Student: The target is penicillinase repressor: MKPLASELFILKHLWKSGSQSIGEIHNAIKIDLGWSRSSSRKTVERMVDKGLLNVRDEHGLNIYRAQAKKIPTLAGLIQSFAADVLGLDGPLPVSNLVKSQLLSGDELAELEAVLNAADDQQKKNG

The starting antibody Fv, numbered sequentially along each chain, is: VH: QVQLVQSGAEVKKPGASVKVSCKASGYTFTSDIMHWVRQAPGQGLEWMGYIFPGTGNAKYNEKFKGKATMTSDTSASTAYMELSSLRSDDTAVYYCARREDDMDSLDYWGQGTTVTVSS VL: DIVMTQSPSTLSASVGDRVTITCKASQSDTDDLAWYQQKPGKAPKLLISDTTTLQSGVPSRFSGSGSGTEFTLTISSLQPDDFATYFCQQDDDGRSTFGQGTKLEIK

This is the structural model for those sequences.
């Protein structure tokens, strides 16, 4: 599932912070997105519908966590950008990324491996 | 061109079930949300619920929980709504309508399916 | 849960008239109000989204306004094709809530 830009913002927060209530999520995103609490709740509930988040009940409070996994999600976005925006026939080389606030070196290597495996599968099918 | 084509009119007896179909074309069926809305004769529009075909997750108006079941077949780009234990006050036109993922309004509607429940 | 109340329920008007239909929400939530037109035997048609945004192909004589709990649909110069029933709708946490409708009839 390819998240919208605002959904990716929420996912990036939850990948870092873990499970949170709607109040905690809203407080983390409201300044950057300029959202009311009701807009944040609407988006979070739609993300549950889309399978991007899971929700559980803790003593009458809904607690949300990312269901979309970081590396597969980022790989999908990179593949879409390379193909749809840049018109590339092959993978974008991610090993040239200098620094990331989101990805460790191990995660960057994993992302590159996922992207290379997807490209190899496309060539075998093509 | 987005198009939603619904199954034909149904006449049912009380206690029966009916399953209405809504075949979608002109967009990626699994990327958007399908709502179901009913309209009793001479009455307004009443929201019943929706399904997100990409995951199969559905949400219902509380009034229709246990009455309506919303499903989809992604290989056929078709949404379904089943009504169980039909009563005469279930007589209505039933519409499917699309909501784009990041929008709040229903921009394309099916032609409607008339369900008549009479003894 | 938000209740949407339209007024009037029925409106009689002549071609060329300026008409206004009001939709009132029981509580303030968002300004994401939509207006639909429905002719007899036909599915509703989206006219206006996000309170003011006119849909493609909808004549400019239609306009929407409002905020908070009160919203209006205005037809500046009524045409024969405009005699129909009009519904407002608001998204309430993923639930679509419709007004009860306003039937616009020829006088």
């Amino acid at each position: 599932m390819k998240p919208l830009a605002s959904e990716l913002f929420i996912l990036k927060h939850l990948w870092k912070s873990g499970s949170q209530s709607i109040g905690e999520i809203h407080n983390a995103i409201k300044i950057d997105l300029g959202w009311s609490r009701s807009s944040s709740r609407k988006t979070v509930e739609r993300m549950v519908d889309k399978g991007l988040l899971n929700v559980r009940d803790e003593h009458g409070l809904n607690i949300y966590r990312a269901q979309a996994k970081k590396i597969p999600t980022l790989a999908g976005l990179i593949q879409s950008f390379a193909a749809d925006v840049l018109g590339l026939d092959g993978p974008l080389p991610v090993s040239n990324l200098v620094k990331s606030q989101l990805l460790s070196g191990d995660e960057l290597a994993e992302l590159e491996a996922v992207l290379n495996a997807a490209d190899d599968q496309q060539k075998k099918n093509g | 061109q987005v198009q939603l084509v619904q199954s034909g009119a149904e006449v049912k007896k009380p206690g029966a079930s009916v399953k209405v179909s809504c075949k979608a074309s002109g967009y990626t069926f699994t990327s958007d949300i399908m709502h179901w809305v009913r309209q009793a004769p001479g009455q307004g529009l009443e929201w019943m619920g929706y399904i997100f075909p990409g995951t199969g997750n559905a949400k219902y108006n509380e009034k229709f929980k246990g009455k309506a079941t919303m499903t989809s077949d992604t290989s056929a780009s078709t949404a379904y709504m089943e009504l169980s234990s039909l009563r005469s006050d279930d007589t209505a036109v039933y519409y499917c309508a699309r909501r784009e993922d990041d929008m709040d309004s229903l921009d394309y509607w099916g032609q409607g399916t008339t369900v008549t429940v009479s003894s | 849960d938000i209740v949407m109340t339209q007024s009037p329920s029925t409106l009689s008007a002549s071609v060329g008239d300026r008409v206004t239909i009001t939709c009132k929400a029981s509580q303030s939530d968002t300004d994401d109000l939509a207006w639909y037109q429905q002719k007899p035997g036909k599915a509703p048609k989206l006219l206006i989204s996000d309170t003011t945004t006119l849909q493609s192909g909808v004549p400019s004589r239609f306009s929407g306004s409002g905020s908070g709990t009160e919203f209006t649909l205005t037809i500046s110069s009524l045409q024969p094709d405009d005699f129909a029933t009009y519904f407002c709708q608001q998204d309430d946490d993923g639930r679509s809530t419709f007004g009860q409708g306003t039937k616009l009839e020829i006088k």

Tutor: Every structure and binding effect we discuss is a computed prediction, not a measurement.

Student: How does the candidate with heavy K59Y and light T30S/D32E fare?

Tutor: It is a poorer predicted binder than the start. Originally, heavy Lys59 forms salt bridges with target Glu45 and Asp49, light Asp32 pairs with target Lys42, and light Thr30 only grazes the surface. The candidate cannot be placed reliably, so disrupted charge pairing is just a plausible cause.

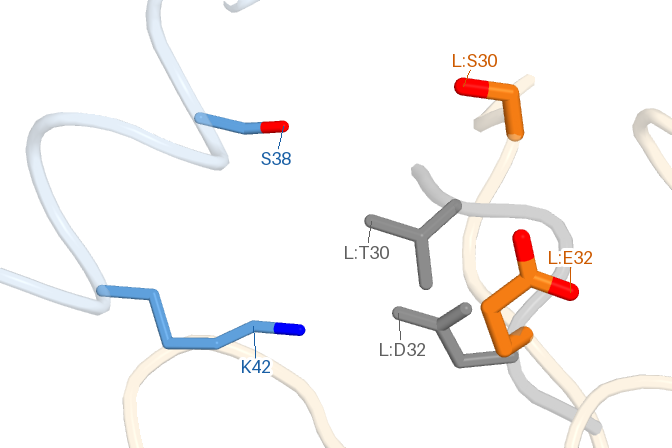
Light T30S/D32E overlaid on the earlier pose near target Ser38 and Lys42, with old side chains gray, new ones orange and target residues blue. The close-ups each come from a single predicted structure, whose polar contacts are dashed; the discussion ignores those that don't recur across predictions.

Student: What about heavy I33F/R99Q with light S96W?

Tutor: That is predicted to stabilize the complex greatly, and it becomes the parent sequence. Heavy Ile33 has no lasting contact, whereas phenylalanine lies against target Arg46, Asp49 and Lys50. Heavy Gln99 removes a positive charge beside that arginine, which light Trp96 now brushes. Better packing and less repulsion probably outweigh weakened polar contacts at heavy Asn57 and Lys59, though no mutation can be credited alone.

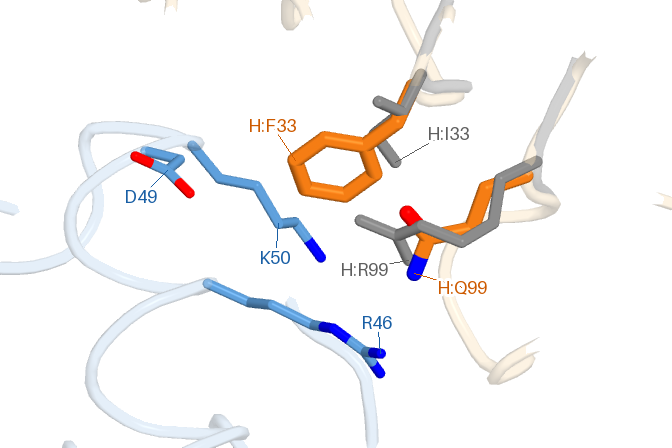
Heavy I33F/R99Q beside target Arg46, Asp49 and Lys50.

Student: And heavy D101E with light D32W?

Tutor: The pair is expected to hurt. Heavy Glu101 keeps the salt bridge to target Lys50, but light Trp32 gives up the one to target Lys42, which may be the costlier change.

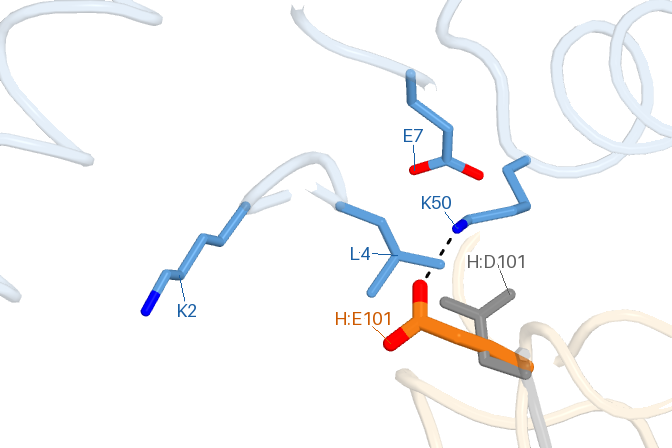
Heavy D101E among target Leu4, Glu7 and Lys50.

Student: What do heavy D101M and light D29N do?

Tutor: They are predicted to destabilize the complex. Methionine removes a negative charge near target Glu7 but cannot pair with target Lys50, and light Asn29 loses aspartate's hydrogen bond to target Ser38. The losses seem to exceed the relief.

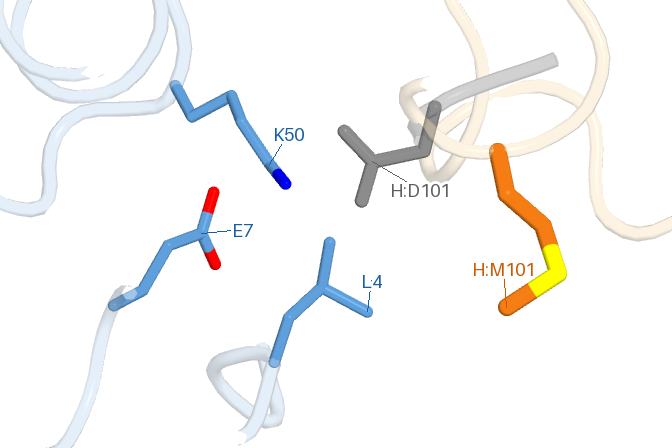
Heavy D101M with target Leu4, Glu7 and Lys50.

Student: How about heavy F52Y with light W96Y?

Tutor: This is predicted to be harmless but no improvement, so the parent sequence stays. Either ring at heavy 52 rests on target Met1 and Lys50. Light Tyr96 adds a hydrogen bond to target Arg46, perhaps offset by packing lost elsewhere.

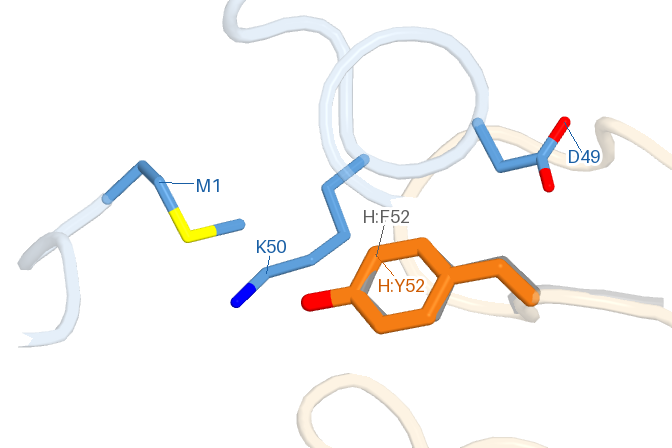
Heavy F52Y beside target Met1, Asp49 and Lys50.

Student: What happens with heavy T30Y/D101E/D104Q?

Tutor: The candidate is inferior by the score. Heavy position 30 still only skims target Met1, and heavy Glu101 keeps its salt bridge. The likeliest cost is at heavy 104, where neutral glutamine surrenders aspartate's bridges to target Lys42 and Arg46.

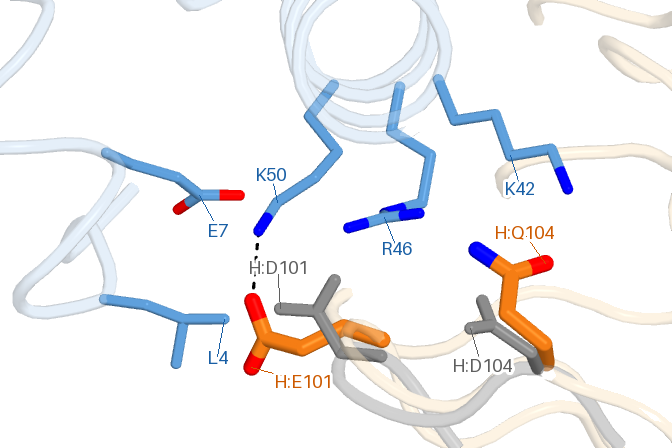
Heavy D101E/D104Q with target Leu4, Glu7, Lys42, Arg46 and Lys50.

Student: And heavy D102G with light D91T?

Tutor: This is a better predicted binder and becomes the parent sequence. The contacts don't explain why: heavy Gly102 has less contact with target Leu4, light Thr91 loses a salt bridge to target Arg46, and light Asp93 loses its bridge to target Arg41.

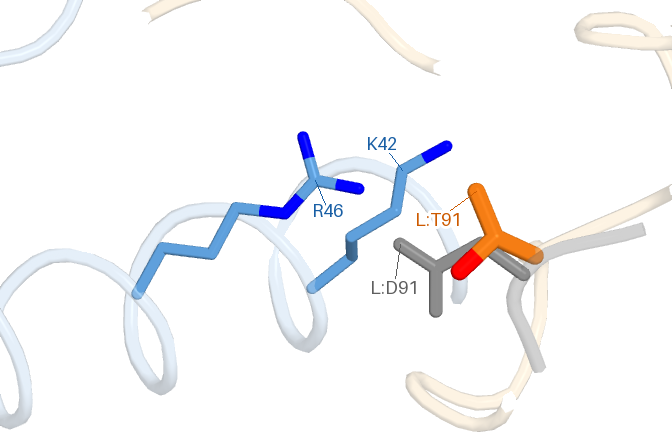
Light D91T near target Lys42 and Arg46.

Student: What comes of heavy F33Q/F52L?

Tutor: It is predicted to be very harmful. In the parent sequence, these rings cover target Met1, Arg46 and Lys50. There is no dependable model of the candidate, but flat aromatic faces may suit those long side chains better than the replacements do.

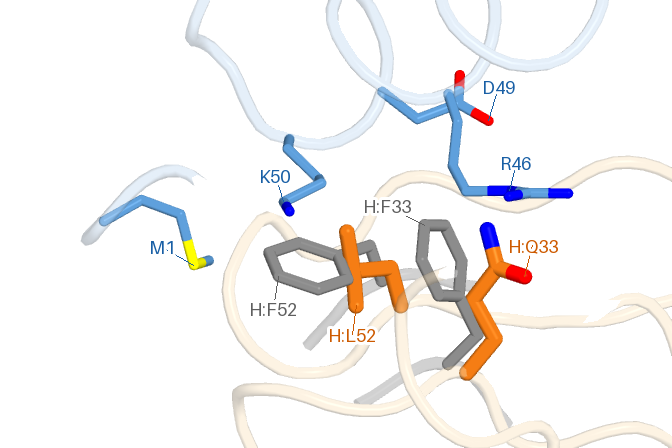
Heavy F33Q/F52L with target Met1, Arg46, Asp49 and Lys50.

Student: How does heavy D101W with light D92Q compare?

Tutor: It is far inferior by the score. Heavy Asp101 pairs with target Lys50, while light Asp92 hardly reaches target Ser38. Trading a salt bridge for bulk could be responsible, though the new arrangement is uncertain.

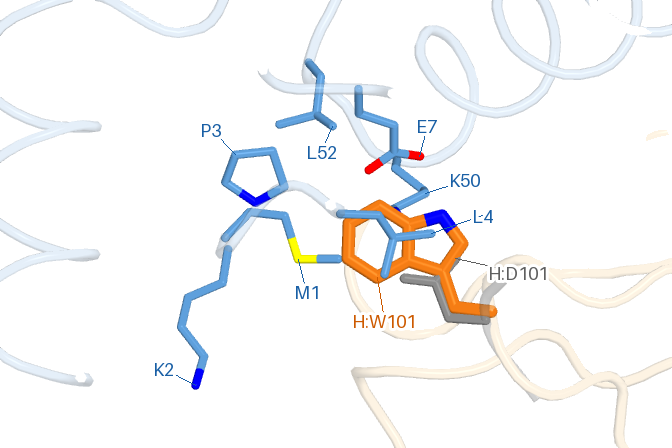
Heavy D101W overlaid on the earlier pose near target Leu4, Glu7 and Lys50.

Student: What about heavy G102I with light W96Y?

Tutor: Together they are expected to hurt badly, with no clear cause in the contacts. Isoleucine, like glycine, just grazes target Leu4, and tyrosine again hydrogen-bonds to target Arg46. Since light W96Y is tolerated in an earlier combination, suspicion falls on heavy Ile102, whose branched side chain might restrict the loop.

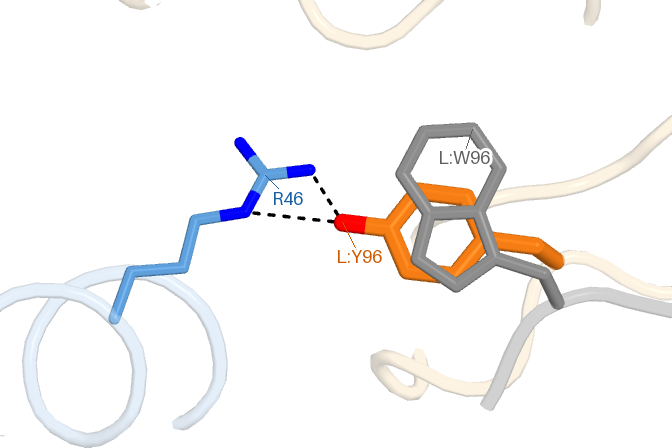
Light W96Y beside target Arg46.

Student: And heavy T55Q/N57R with light D32Q?

Tutor: That makes a much poorer predicted binder. Heavy Arg57 gains a salt bridge to target Asp49, but both heavy mutations lose hydrogen bonds to that residue's backbone. Light Gln32 also reduces the salt bridge with target Lys42 to a hydrogen bond. The new charge pair apparently cannot compensate.

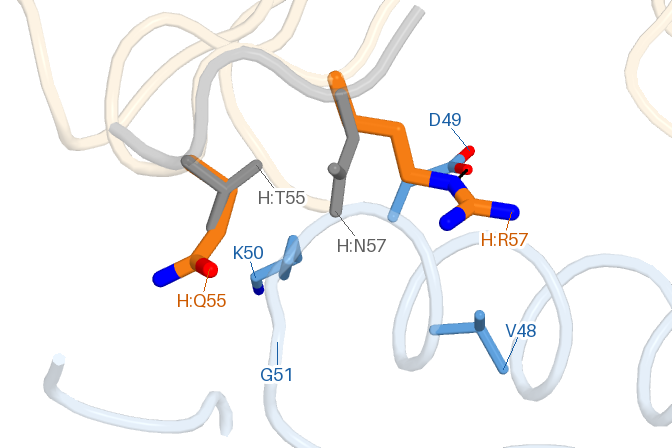
Heavy T55Q/N57R along target Val48, Asp49, Lys50 and Gly51.

Student: What if heavy N57R comes with light D29R?

Tutor: The candidate is about level by the score, and the parent sequence stays. Heavy Arg57 leans on target Asp49 without the backbone hydrogen bond, and light Arg29 loses only a faint contact with target Ser38. That hydrogen bond therefore looks dispensable.

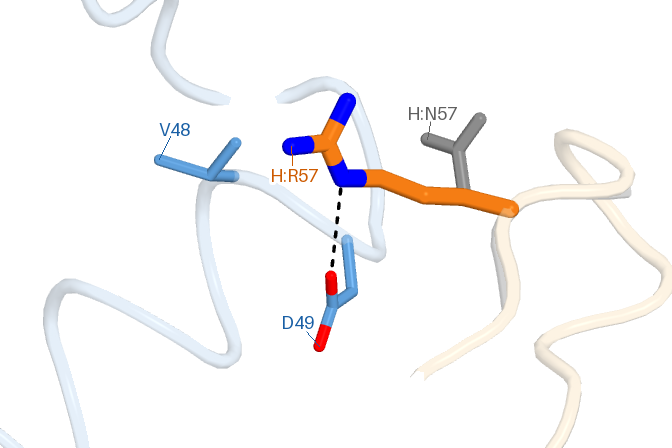
Heavy N57R near target Val48 and Asp49.

Student: How does heavy N57L/M103E/D104W do?

Tutor: It is predicted to be harmful. Heavy 57 and 103 lose their hydrogen bonds to target Asp49 and Arg46, respectively. Heavy Trp104 lies against target Lys42 and Arg46 without balancing their charge, a probable cost even though light Asp93 regains its bridge to target Arg41.

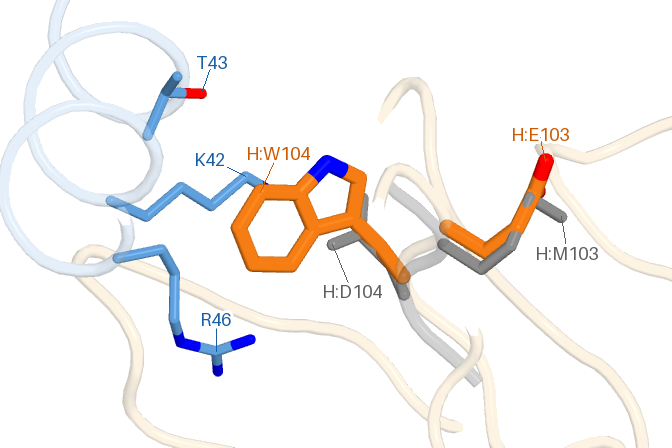
Heavy M103E/D104W with target Lys42, Thr43 and Arg46.

Student: What does heavy F52G/G102I give?

Tutor: A large predicted destabilization of the complex, with no trustworthy pose. Glycine removes the ring covering target Met1 and Lys50, and isoleucine may again constrain the loop near target Leu4. Their shares cannot be separated.

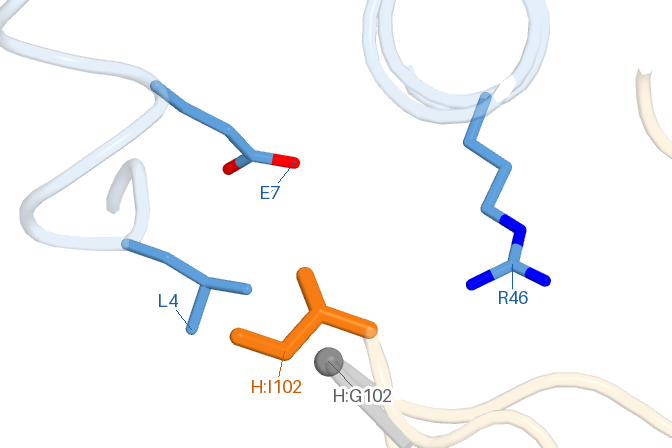
Heavy G102I overlaid on the earlier pose near target Leu4, Glu7 and Arg46.

Student: And heavy F33E/D101H/G102Q?

Tutor: This candidate is a far poorer predicted binder. Heavy Glu33 replaces a ring with a negative charge beside target Asp49, probably repelling it. Heavy His101 contacts target Arg46 and Lys50 but lacks the salt bridge, and heavy Gln102 finds no steady partner.

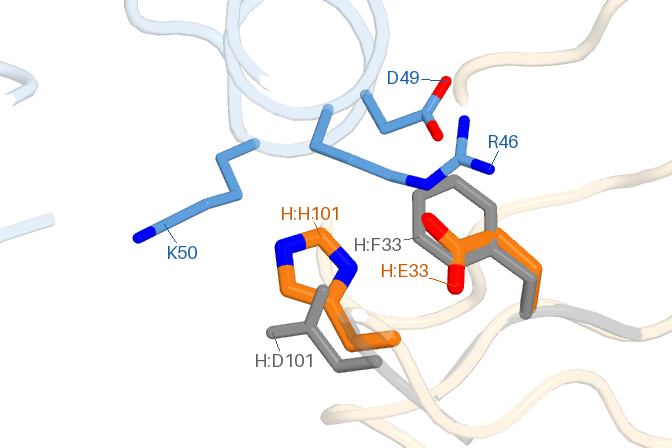
Heavy F33E/D101H near target Arg46, Asp49 and Lys50, with the old binder overlaid on the new pose.

Student: Which sequence is best overall?

Tutor: The one carrying heavy I33F/R99Q/D102G and light D91T/S96W, a far better predicted binder than the start, with a confidently modelled interface: VH: QVQLVQSGAEVKKPGASVKVSCKASGYTFTSDFMHWVRQAPGQGLEWMGYIFPGTGNAKYNEKFKGKATMTSDTSASTAYMELSSLRSDDTAVYYCARQEDGMDSLDYWGQGTTVTVSS VL: DIVMTQSPSTLSASVGDRVTITCKASQSDTDDLAWYQQKPGKAPKLLISDTTTLQSGVPSRFSGSGSGTEFTLTISSLQPDDFATYFCQQTDDGRWTFGQGTKLEIK

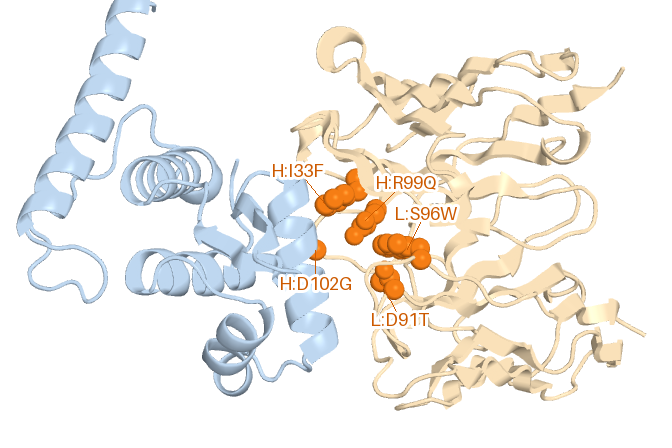
The whole final complex, with the target pale blue, the binder pale orange and side chains that differ from the start as orange spheres.

Student: So what does this target want from a binder?

Tutor: The predictions favor aromatic rings at heavy 33 and 52, covering target Met1, Arg46 and Lys50. They also favor well-placed acids: heavy Asp101 for target Lys50, heavy Asp104 for target Lys42 and Arg46, and light Asp32 for target Lys42. Heavy Tyr50, Thr55 and Asn57 supply hydrogen bonds to target Asp49, though the asparagine seems replaceable, and heavy Lys59 complements target Glu45.

The preferred combination also has neutral glutamine at heavy 99, glycine at heavy 102, an aromatic residue at light 96 and threonine at light 91, so not every salt bridge is needed. Because the mutations come in groups, these preferences are inferences. They argue against stripping the rings, neutralizing the key acids, putting isoleucine at heavy 102, or placing like charges beside target Arg46 or Asp49.